Designing a minibinder against NusB from Rhodospirillales

The target is the transcription antitermination protein NusB from Rhodospirillales.

Target sequence: MSSSSSKDPLPKRRAVARLMAVQALYQIQVADQTVDEVLAQHLAGPLRLDEDDADADIAAPDREHLVAVVRDASGKSADIDVMISKCLSSGWELERIEPLLRAILQAGVAELCMGKKDLPPKAVISEYTDIARSFYDGPEVGLVNAVLDRLAKTLHDGKIG

Starting binder: DRRRRRRKEELRELIEVLKRFWYRLIKVIMRRRKNGGSDDDDEEHRELVPIVFELIERIVEVFEEIKQ

Modelled complex:
Amino acid sequence: MSSSSSKDPLPKRRAVARLMAVQALYQIQVADQTVDEVLAQHLAGPLRLDEDDADADIAAPDREHLVAVVRDASGKSADIDVMISKCLSSGWELERIEPLLRAILQAGVAELCMGKKDLPPKAVISEYTDIARSFYDGPEVGLVNAVLDRLAKTLHDGKIG
Amino acid sequence: DRRRRRRKEELRELIEVLKRFWYRLIKVIMRRRKNGGSDDDDEEHRELVPIVFELIERIVEVFEEIKQ
């Protein structure tokens, strides 16, 4: 039985979920594994690890959020890739983007498309930009921010129009 | 066949190693958000990011070899 704390605040549990979702989407992309296999690994991993494990310090993810992001990003991957491609600045091609950066973009797009009221677009964009900043020191951070910002504006205009 | 099965097993092993470093990196990232980036957390982050990228590059190489 896992004794992971469900008392962590929702934003912290969602931040962990986003980071796990990025790794899961990367893994699906490069390992020829199914969504169900990868999710089972992540949901069994740190939440099921020995209480004495170093990973015991990691807050439990928002499990529903993790599953939703990974399933939506994977299930809509062709549509999401088209959306990313339309939002890319000159000089970027989706086919040349590193798998990790692509996973960050895919997760961010999937989360923006959910349109949940407790997931404001500016907060979603900020969270995935911060994830990119954890890995990159170059133009990749600006790319994530710009692509997600353009997409959020497109989704907002479509809702208004 | 047998070489392809060995590559797939290597890929699985590399992904498990990556996941362990990824979870350590999550811990460091969340601590840095909470603590505002202490020197110890910043140093651990600087150590972990290159390791994660090296694993990512190796995984991509093995995956591409399997596809051939």

All structures and outcomes below are model predictions, and none has been checked by experiment.

Round 1. Lys19Arg changes a residue in the binder's first helix that hydrogen-bonds to NusB Gln41. When you put it into the binder, predicted affinity rises. Arginine keeps that bond and also lies against the target's Gln41 and His42, while binder Arg20 picks up NusB Leu49. The broad, flat guanidinium group probably covers this polar patch better than lysine's small amine. This variant becomes the template, the best design so far and the base for further replacements.

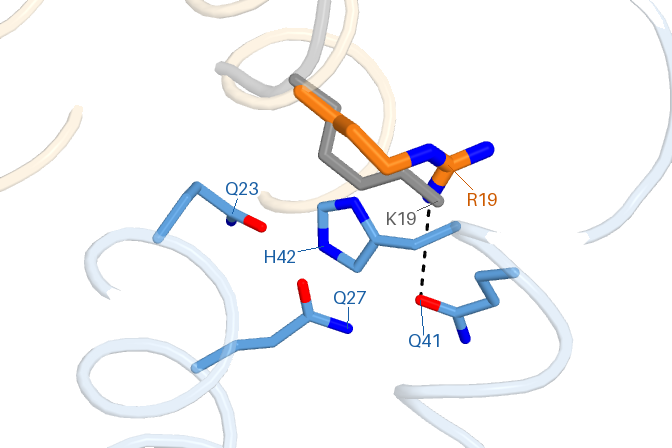
Lys19Arg near NusB Gln23, Gln27, Gln41 and His42, with the old side chain gray, the new one orange and target residues blue. The close-ups each come from a single predicted structure, whose polar contacts are dashed; the text follows the consensus of the predictions, so the two can differ.

Round 2. Trp22Asp replaces a first-helix tryptophan that hydrogen-bonds to the backbone of NusB Leu19 and sits against the target's Val22, Gln23, Leu100 and Phe135. The mutation severely compromises predicted affinity, and the template stays. No reliable bound arrangement emerges. Aspartate cannot fill the space or donate the indole's hydrogen bond, and burying its charge in a mostly greasy pocket is likely costly.

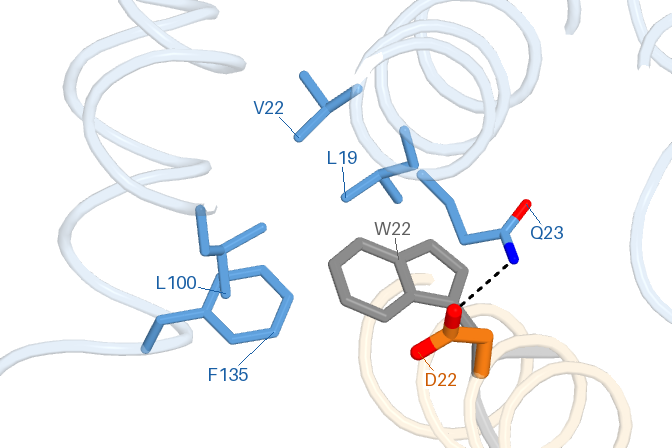
Trp22Asp with NusB Leu19, Val22, Gln23, Leu100 and Phe135.

Round 3. Ile29Gln/Ile56Phe alters both helices. Ile29, in the first, touches NusB Leu19 and Ser134, and Ile56, in the second, touches NusB Tyr26 and Leu100. The variant's modelled grip is far looser than before, so it is dropped. Its position on the target is too uncertain to read contacts from. A polar amide beside the target's leucine could be responsible, as could the bulkier ring at 56, and this round cannot separate them.

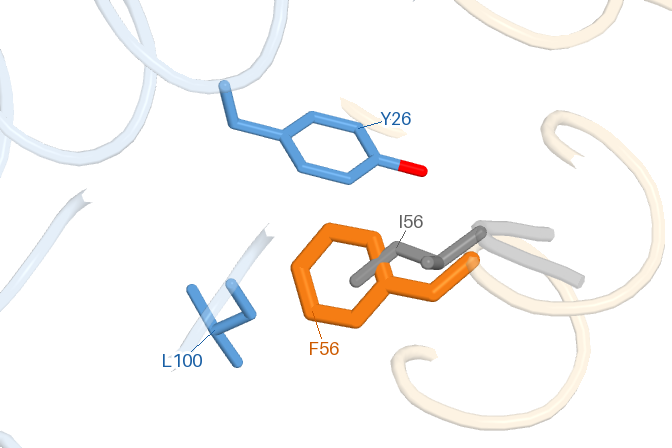
Ile56Phe beside NusB Tyr26 and Leu100.

Round 4. Trp22Val/Phe53Met changes the pocket tryptophan and a second-helix phenylalanine that contacts NusB Leu100, Phe135 and Tyr136. For this variant, binding is expected to decrease sharply relative to the template, which is retained. The model finds no convincing way to dock it. Both new residues are hydrophobic, so greasiness alone seems insufficient. The target's Leu100 and Phe135 may need the size and shape of one or both rings.

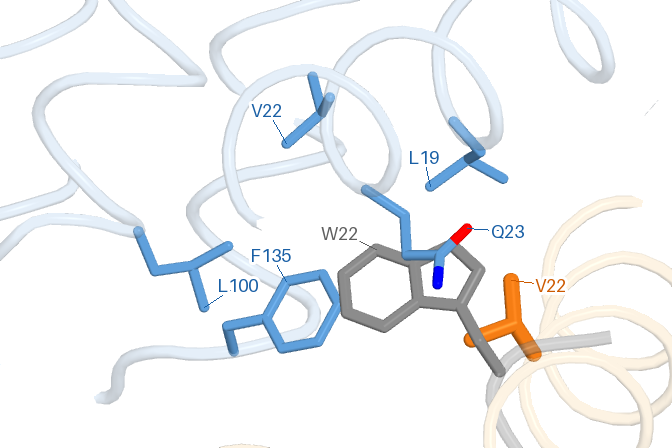
Trp22Val among NusB Leu19, Val22, Gln23, Leu100 and Phe135.

Round 5. Ile15Leu/Ile56Phe pairs a first-helix replacement, where Ile15 touches NusB Gln27 and Ala31, with phenylalanine at the position facing NusB Tyr26 and Leu100. With these, the binder is predicted to bind more tightly, and both enter the template.

Leu15 keeps its predecessor's partners and adds the target's Gln33. Phe56 keeps its partners too, with a backbone hydrogen bond to NusB Tyr26. Nearby, binder Val60 and Phe63 gain the target's Val30 and Asp32 respectively, while binder Ile59 and Arg20 lose contacts. A snugger fit is plausible, though neither replacement can claim it alone. Since Phe56 is acceptable here, Ile29Gln becomes the likelier culprit in round 3.

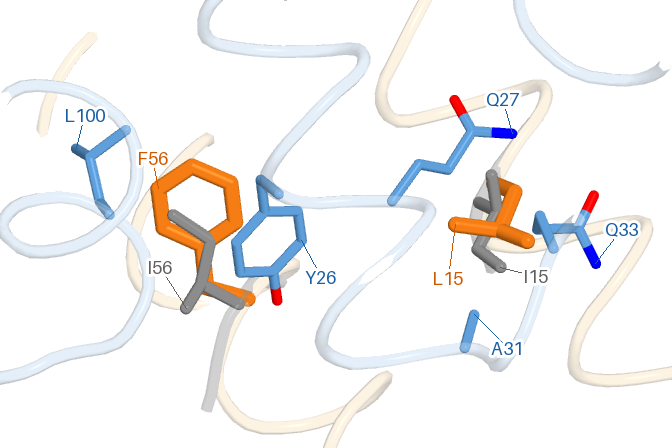
Ile15Leu/Ile56Phe with NusB Tyr26, Gln27, Ala31, Gln33 and Leu100.

Round 6. Trp22Tyr/Phe56Tyr puts tyrosine at two aromatic positions that share NusB Leu100. Trp22 also bonds to the target's Leu19 backbone, and Phe56 to its Tyr26. When you put both into the binder, computed affinity falls steeply, and the template is unchanged. There is no trustworthy complex to inspect. Tyrosine probably cannot reproduce the indole's outline and hydrogen-bond geometry, and either new hydroxyl could end up buried without a partner.

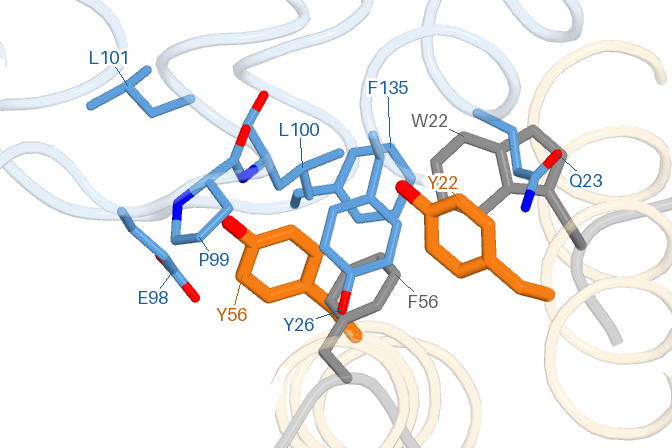
Trp22Tyr/Phe56Tyr laid onto the template's pose, near NusB Gln23, Tyr26, Pro99, Leu100 and Phe135.

Round 7. Tyr23Phe/Phe56Tyr removes a hydroxyl from the first helix and adds one to the second. Tyr23 hydrogen-bonds to NusB His42 and touches Leu49, while Phe56 rests against the target's Tyr26 and Leu100. The pair compromises predicted affinity and is set aside. Phe23 now reaches only NusB Met20, and Tyr56 still touches Tyr26 but loses the backbone bond and Leu100. Either loss could matter. Because Tyr56 still allows a bound model here, Trp22Tyr probably contributed to the larger drop in round 6.

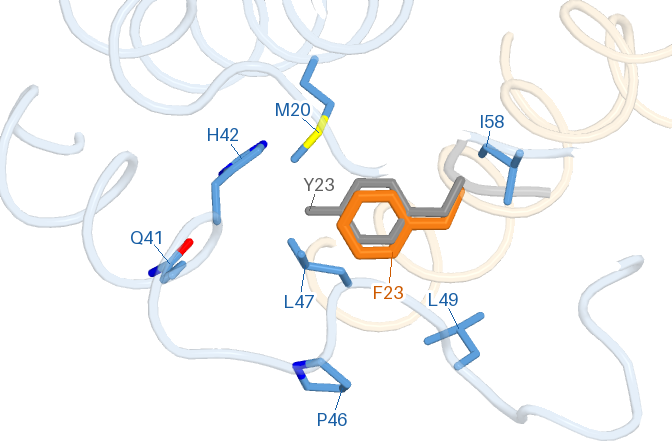
Tyr23Phe near NusB Met20, Gln41, His42 and Leu49.

Round 8. Leu15Ser/Val49Phe shrinks the residue touching NusB Gln27, Ala31 and Gln33, and enlarges a second-helix valine that touches NusB Phe135. This variant's predicted grip is much looser than the template's, and it goes no further. The model cannot place it with any certainty. Serine gives up leucine's nonpolar surface, and a new ring may crowd the target's Phe135, which binder Trp22 and Phe53 already flank. Both explanations remain open.

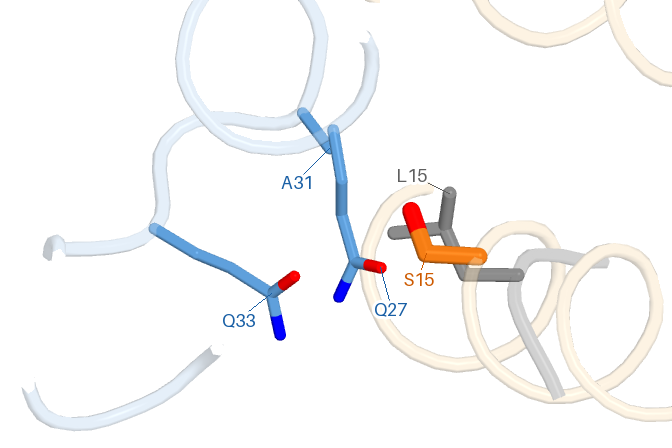
Leu15Ser facing NusB Gln27, Ala31 and Gln33.

Round 9. Ile29Arg/Phe53Tyr changes the isoleucine against NusB Leu19 and Ser134, and the ring against NusB Leu100, Phe135 and Tyr136. Once both are in place, binding is expected to fall far below the template's, so neither is kept. No dependable docking results. The target's Glu127 and Asp130 lie near position 29, but any attraction to arginine appears not to make up for the disruption. Losing a compact hydrophobe there would fit round 3, although the extra hydroxyl at 53 may also hurt.

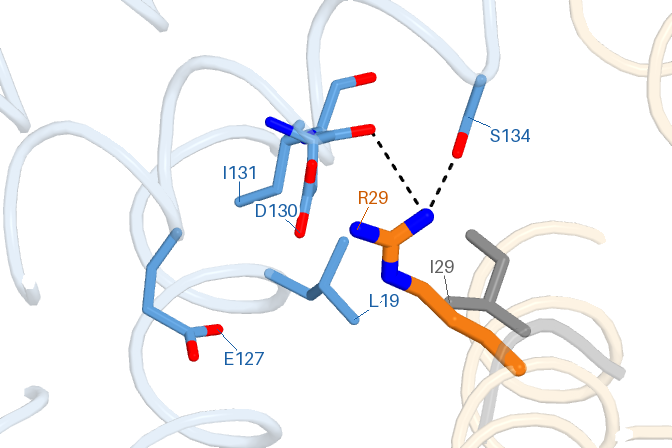
Ile29Arg near NusB Leu19, Glu127, Asp130, Ile131 and Ser134.

Round 10. Leu11His/Tyr23His makes two first-helix replacements. Leu11 touches NusB Ala31, and Tyr23 engages NusB His42 and Leu49. With the histidines, the binder appears in the model to bind far less tightly, and the template stands. His11 still meets the target's Ala31, but His23 trades its old partners for NusB Ile58. The smaller, more polar ring may cover this area poorly, though histidine may equally be a poor neighbour for the alanine.

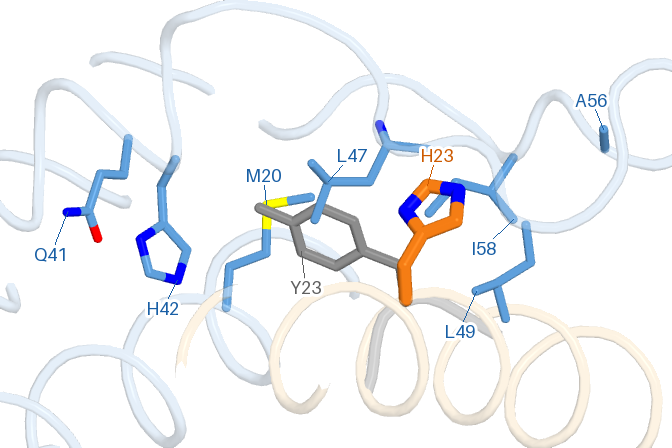
Tyr23His with NusB Met20, His42, Leu49 and Ile58.

Round 11. Phe63Met replaces a ring late in the second helix that contacts NusB Val30, Ala31 and Asp32. When you put it into the binder, predicted affinity rises substantially, and Met63 joins the template. In this model methionine touches only the target's Ala31, and binder Val60 loses its hold on NusB Val30, so the contacts do not explain the gain. A flexible chain may simply fit better than a rigid ring where the target's helix turns into a loop.

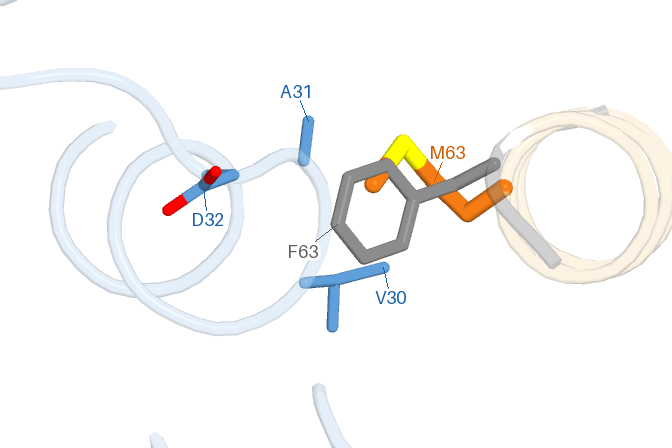
Phe63Met beside NusB Val30, Ala31 and Asp32.

Round 12. Trp22Leu/Tyr23Leu swaps out neighbouring aromatics. Trp22 fills the pocket between NusB Leu19, Leu100 and Phe135, while Tyr23 bonds to the target's His42 and touches its Met20 and Leu49. The double mutation badly compromises predicted affinity and is discarded. The model offers no credible placement. Leucine has neither the ring surface nor the hydrogen-bonding groups of these residues. The result fits every other variant lacking Trp22, although position 23 may share the blame.

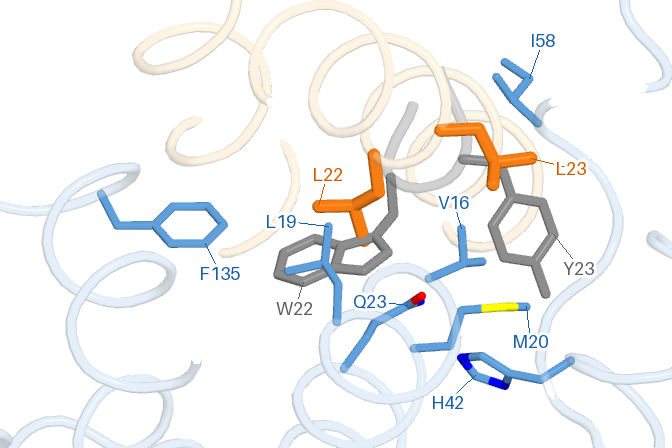
Trp22Leu/Tyr23Leu near NusB Leu19, Met20, Gln23, His42 and Phe135.

Round 13. Val60Glu/Lys67Arg changes the far end of the second helix, where Val60 only grazes NusB Tyr26 and Val30, and Lys67 has no lasting partner. The variant's computed grip is tighter than before, making it the new template. Glu60 hydrogen-bonds to the target's Tyr26 and lies against Pro99. Arg67 forms a salt bridge with NusB Asp32 and a hydrogen bond to the Val30 backbone, while binder Ile26 loses NusB Ile58. Matching polar groups along this rim probably helps, though the share due to each replacement is unknown.

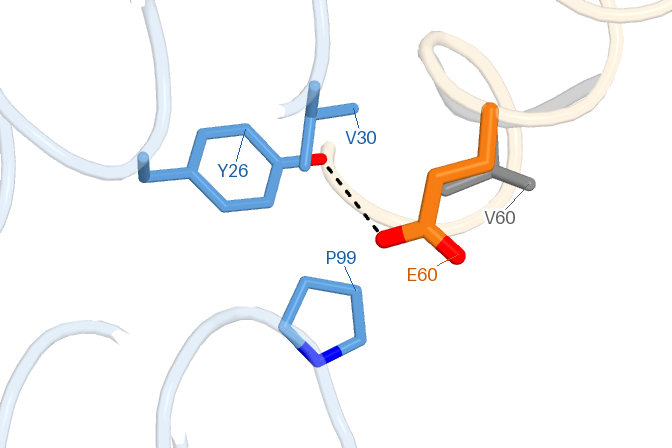
Val60Glu with NusB Tyr26, Val30 and Pro99.

Round 14. Leu15Ala trims the side chain that meets NusB Gln27, Ala31 and Gln33. For this variant, binding is expected to decrease relative to the template, so leucine stays. Alanine only brushes the two glutamines. Binder Arg19 regains NusB His42, but Arg67 loses both its salt bridge and its backbone bond. Leucine's bulk probably fills a gap and helps seat this end of the binder, which would also fit round 8.

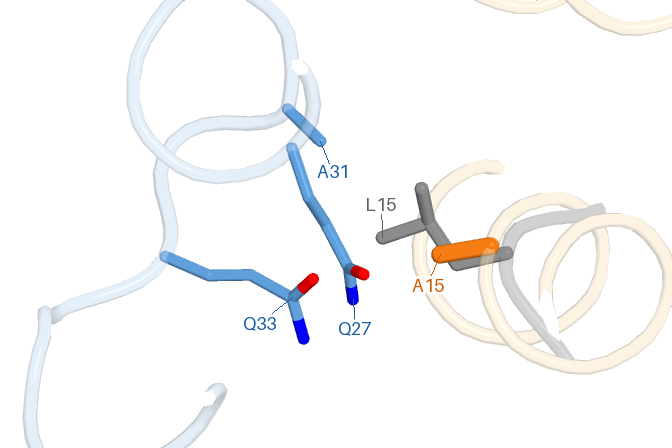
Leu15Ala opposite NusB Gln27, Ala31 and Gln33.

Round 15. Val52Ile lengthens a second-helix residue that has no consistent contact with the target. With it, the binder is predicted to bind about as tightly, and the template keeps valine. Isoleucine just skims NusB Phe135, while binder Ile29 slips off NusB Ser134. The added carbon seems too peripheral to bury much surface.

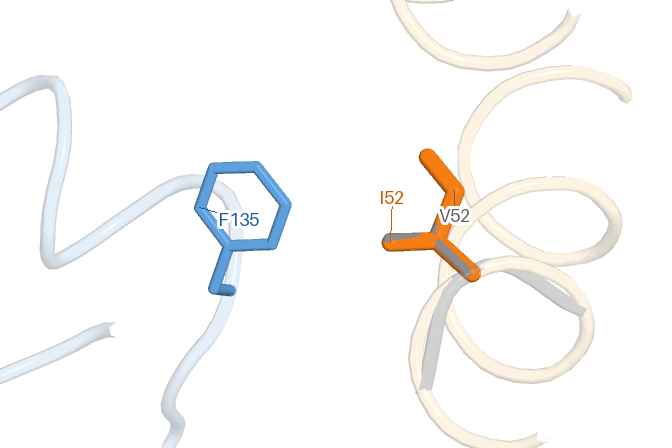
Val52Ile near NusB Phe135.

Round 16. Arg7Leu/Asn35Arg changes residues near opposite ends of the first helix, neither regularly touching NusB. When you put these into the binder, predicted affinity holds, and they are not carried forward. The new side chains also stay clear of the target, which probably explains why their chemistry makes so little difference.

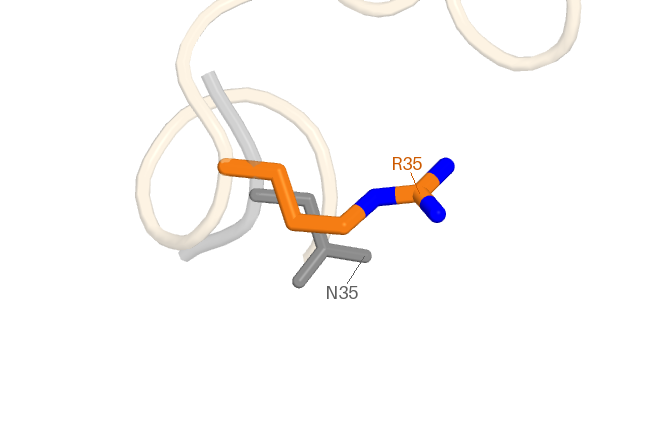
Asn35Arg, with no target residue close enough to draw.

Round 17. Lys34Asp/Asn35Arg alters adjacent residues at the end of the first helix, both without a steady partner on the target. The pair spares predicted affinity without improving it, so the template remains. Asp34 forms a salt bridge with NusB Lys12, while Arg35 stays free. An exposed ion pair often earns little because water already solvates both charges well, and that may be the case here.

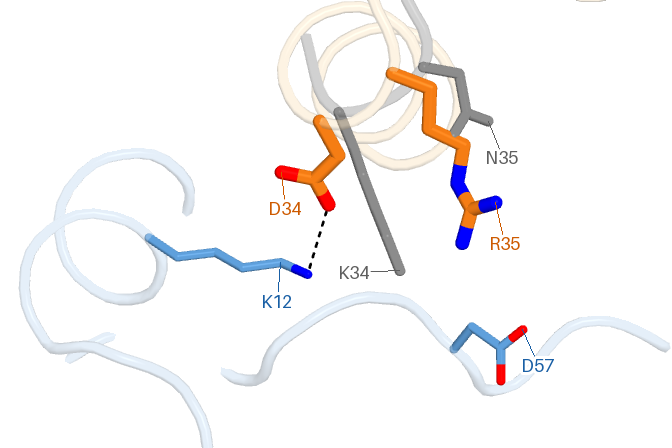
Lys34Asp/Asn35Arg near NusB Lys12 and Asp57.

Round 18. Arg20Phe/Tyr23Trp changes an arginine that brushes NusB Leu49 and the tyrosine that touches NusB Met20 and bonds to His42. The modelled grip is no tighter or looser than before, and the variant is not adopted. Phe20 makes only the same glancing contact. Trp23 shifts to the target's Val16, Pro46 and Leu49, and binder Leu18 gains NusB Gln23. The His42 bond therefore looks dispensable here, perhaps because the larger ring compensates with nonpolar contact.

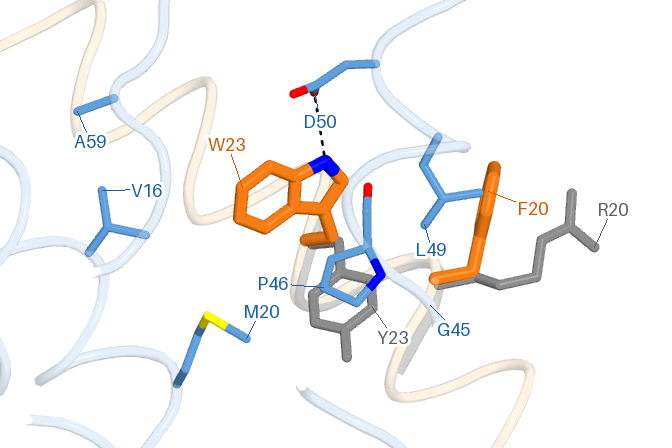
Arg20Phe/Tyr23Trp with NusB Val16, Met20, Pro46 and Leu49.

Round 19. Asn35Arg is tested alone, at a position with no stable target contact. Binding is expected to stay level with the template, which is kept. Arginine again finds no partner. This suggests that Arg7Leu and Lys34Asp were also roughly neutral, with no large effect masked by Arg35.

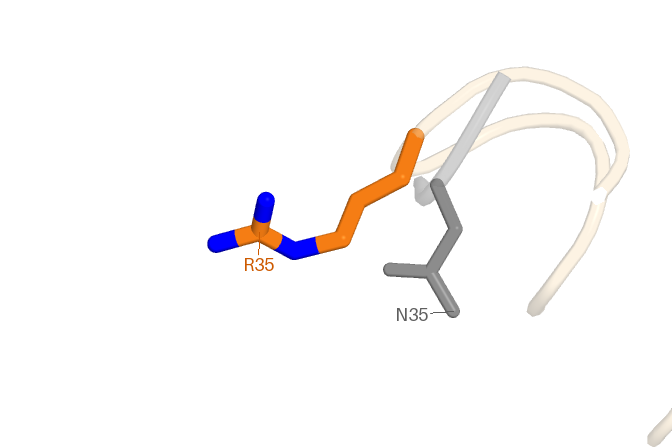
Asn35Arg alone, with no target residue within drawing range.

The best design overall is the template from round 13, carrying Ile15Leu/Lys19Arg/Ile56Phe/Val60Glu/Phe63Met/Lys67Arg. It is predicted to bind far better than the starting binder, and its interface is modelled with confidence.

Final binder: DRRRRRRKEELRELLEVLRRFWYRLIKVIMRRRKNGGSDDDDEEHRELVPIVFELFERIEEVMEEIRQ

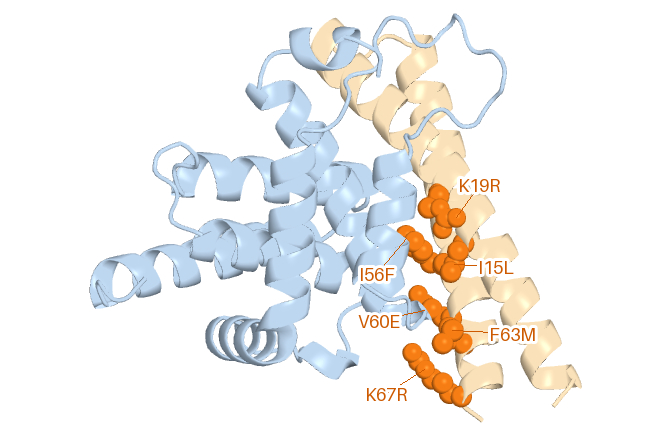
The final complex, with NusB pale blue, the binder pale orange and side chains that differ from the start shown as orange spheres.

The predictions favor a hydrophobic core centred on binder Trp22, which fills the pocket around NusB Leu19, Leu100 and Phe135 and bonds to the target's backbone. Around it they favor phenylalanine at binder positions 53 and 56, isoleucine at 29, and tyrosine at 23, with tryptophan a possible alternative there. Evidence for these surrounding positions comes from paired replacements and is less direct. Binder Leu18, Leu25, Ile26, Met30, Arg33 and His45 also line the interface but were never varied.

Near NusB Ala31, the models prefer leucine at binder position 15 and flexible methionine at 63. At the rim they favor long polar side chains with specific partners: Arg19 for the target's Gln27 and Gln41 and, as a pair, Glu60 for its Tyr26 and Arg67 for its Asp32.

They argue against replacing Trp22 or shrinking Leu15 and, more tentatively, against polar residues at 29, histidine at 11 or 23, a large ring at 49 and added hydroxyls at 53 or 56. The replacements tried at binder positions 7, 20, 34, 35 and 52 bring no predicted benefit, even when one adds a salt bridge.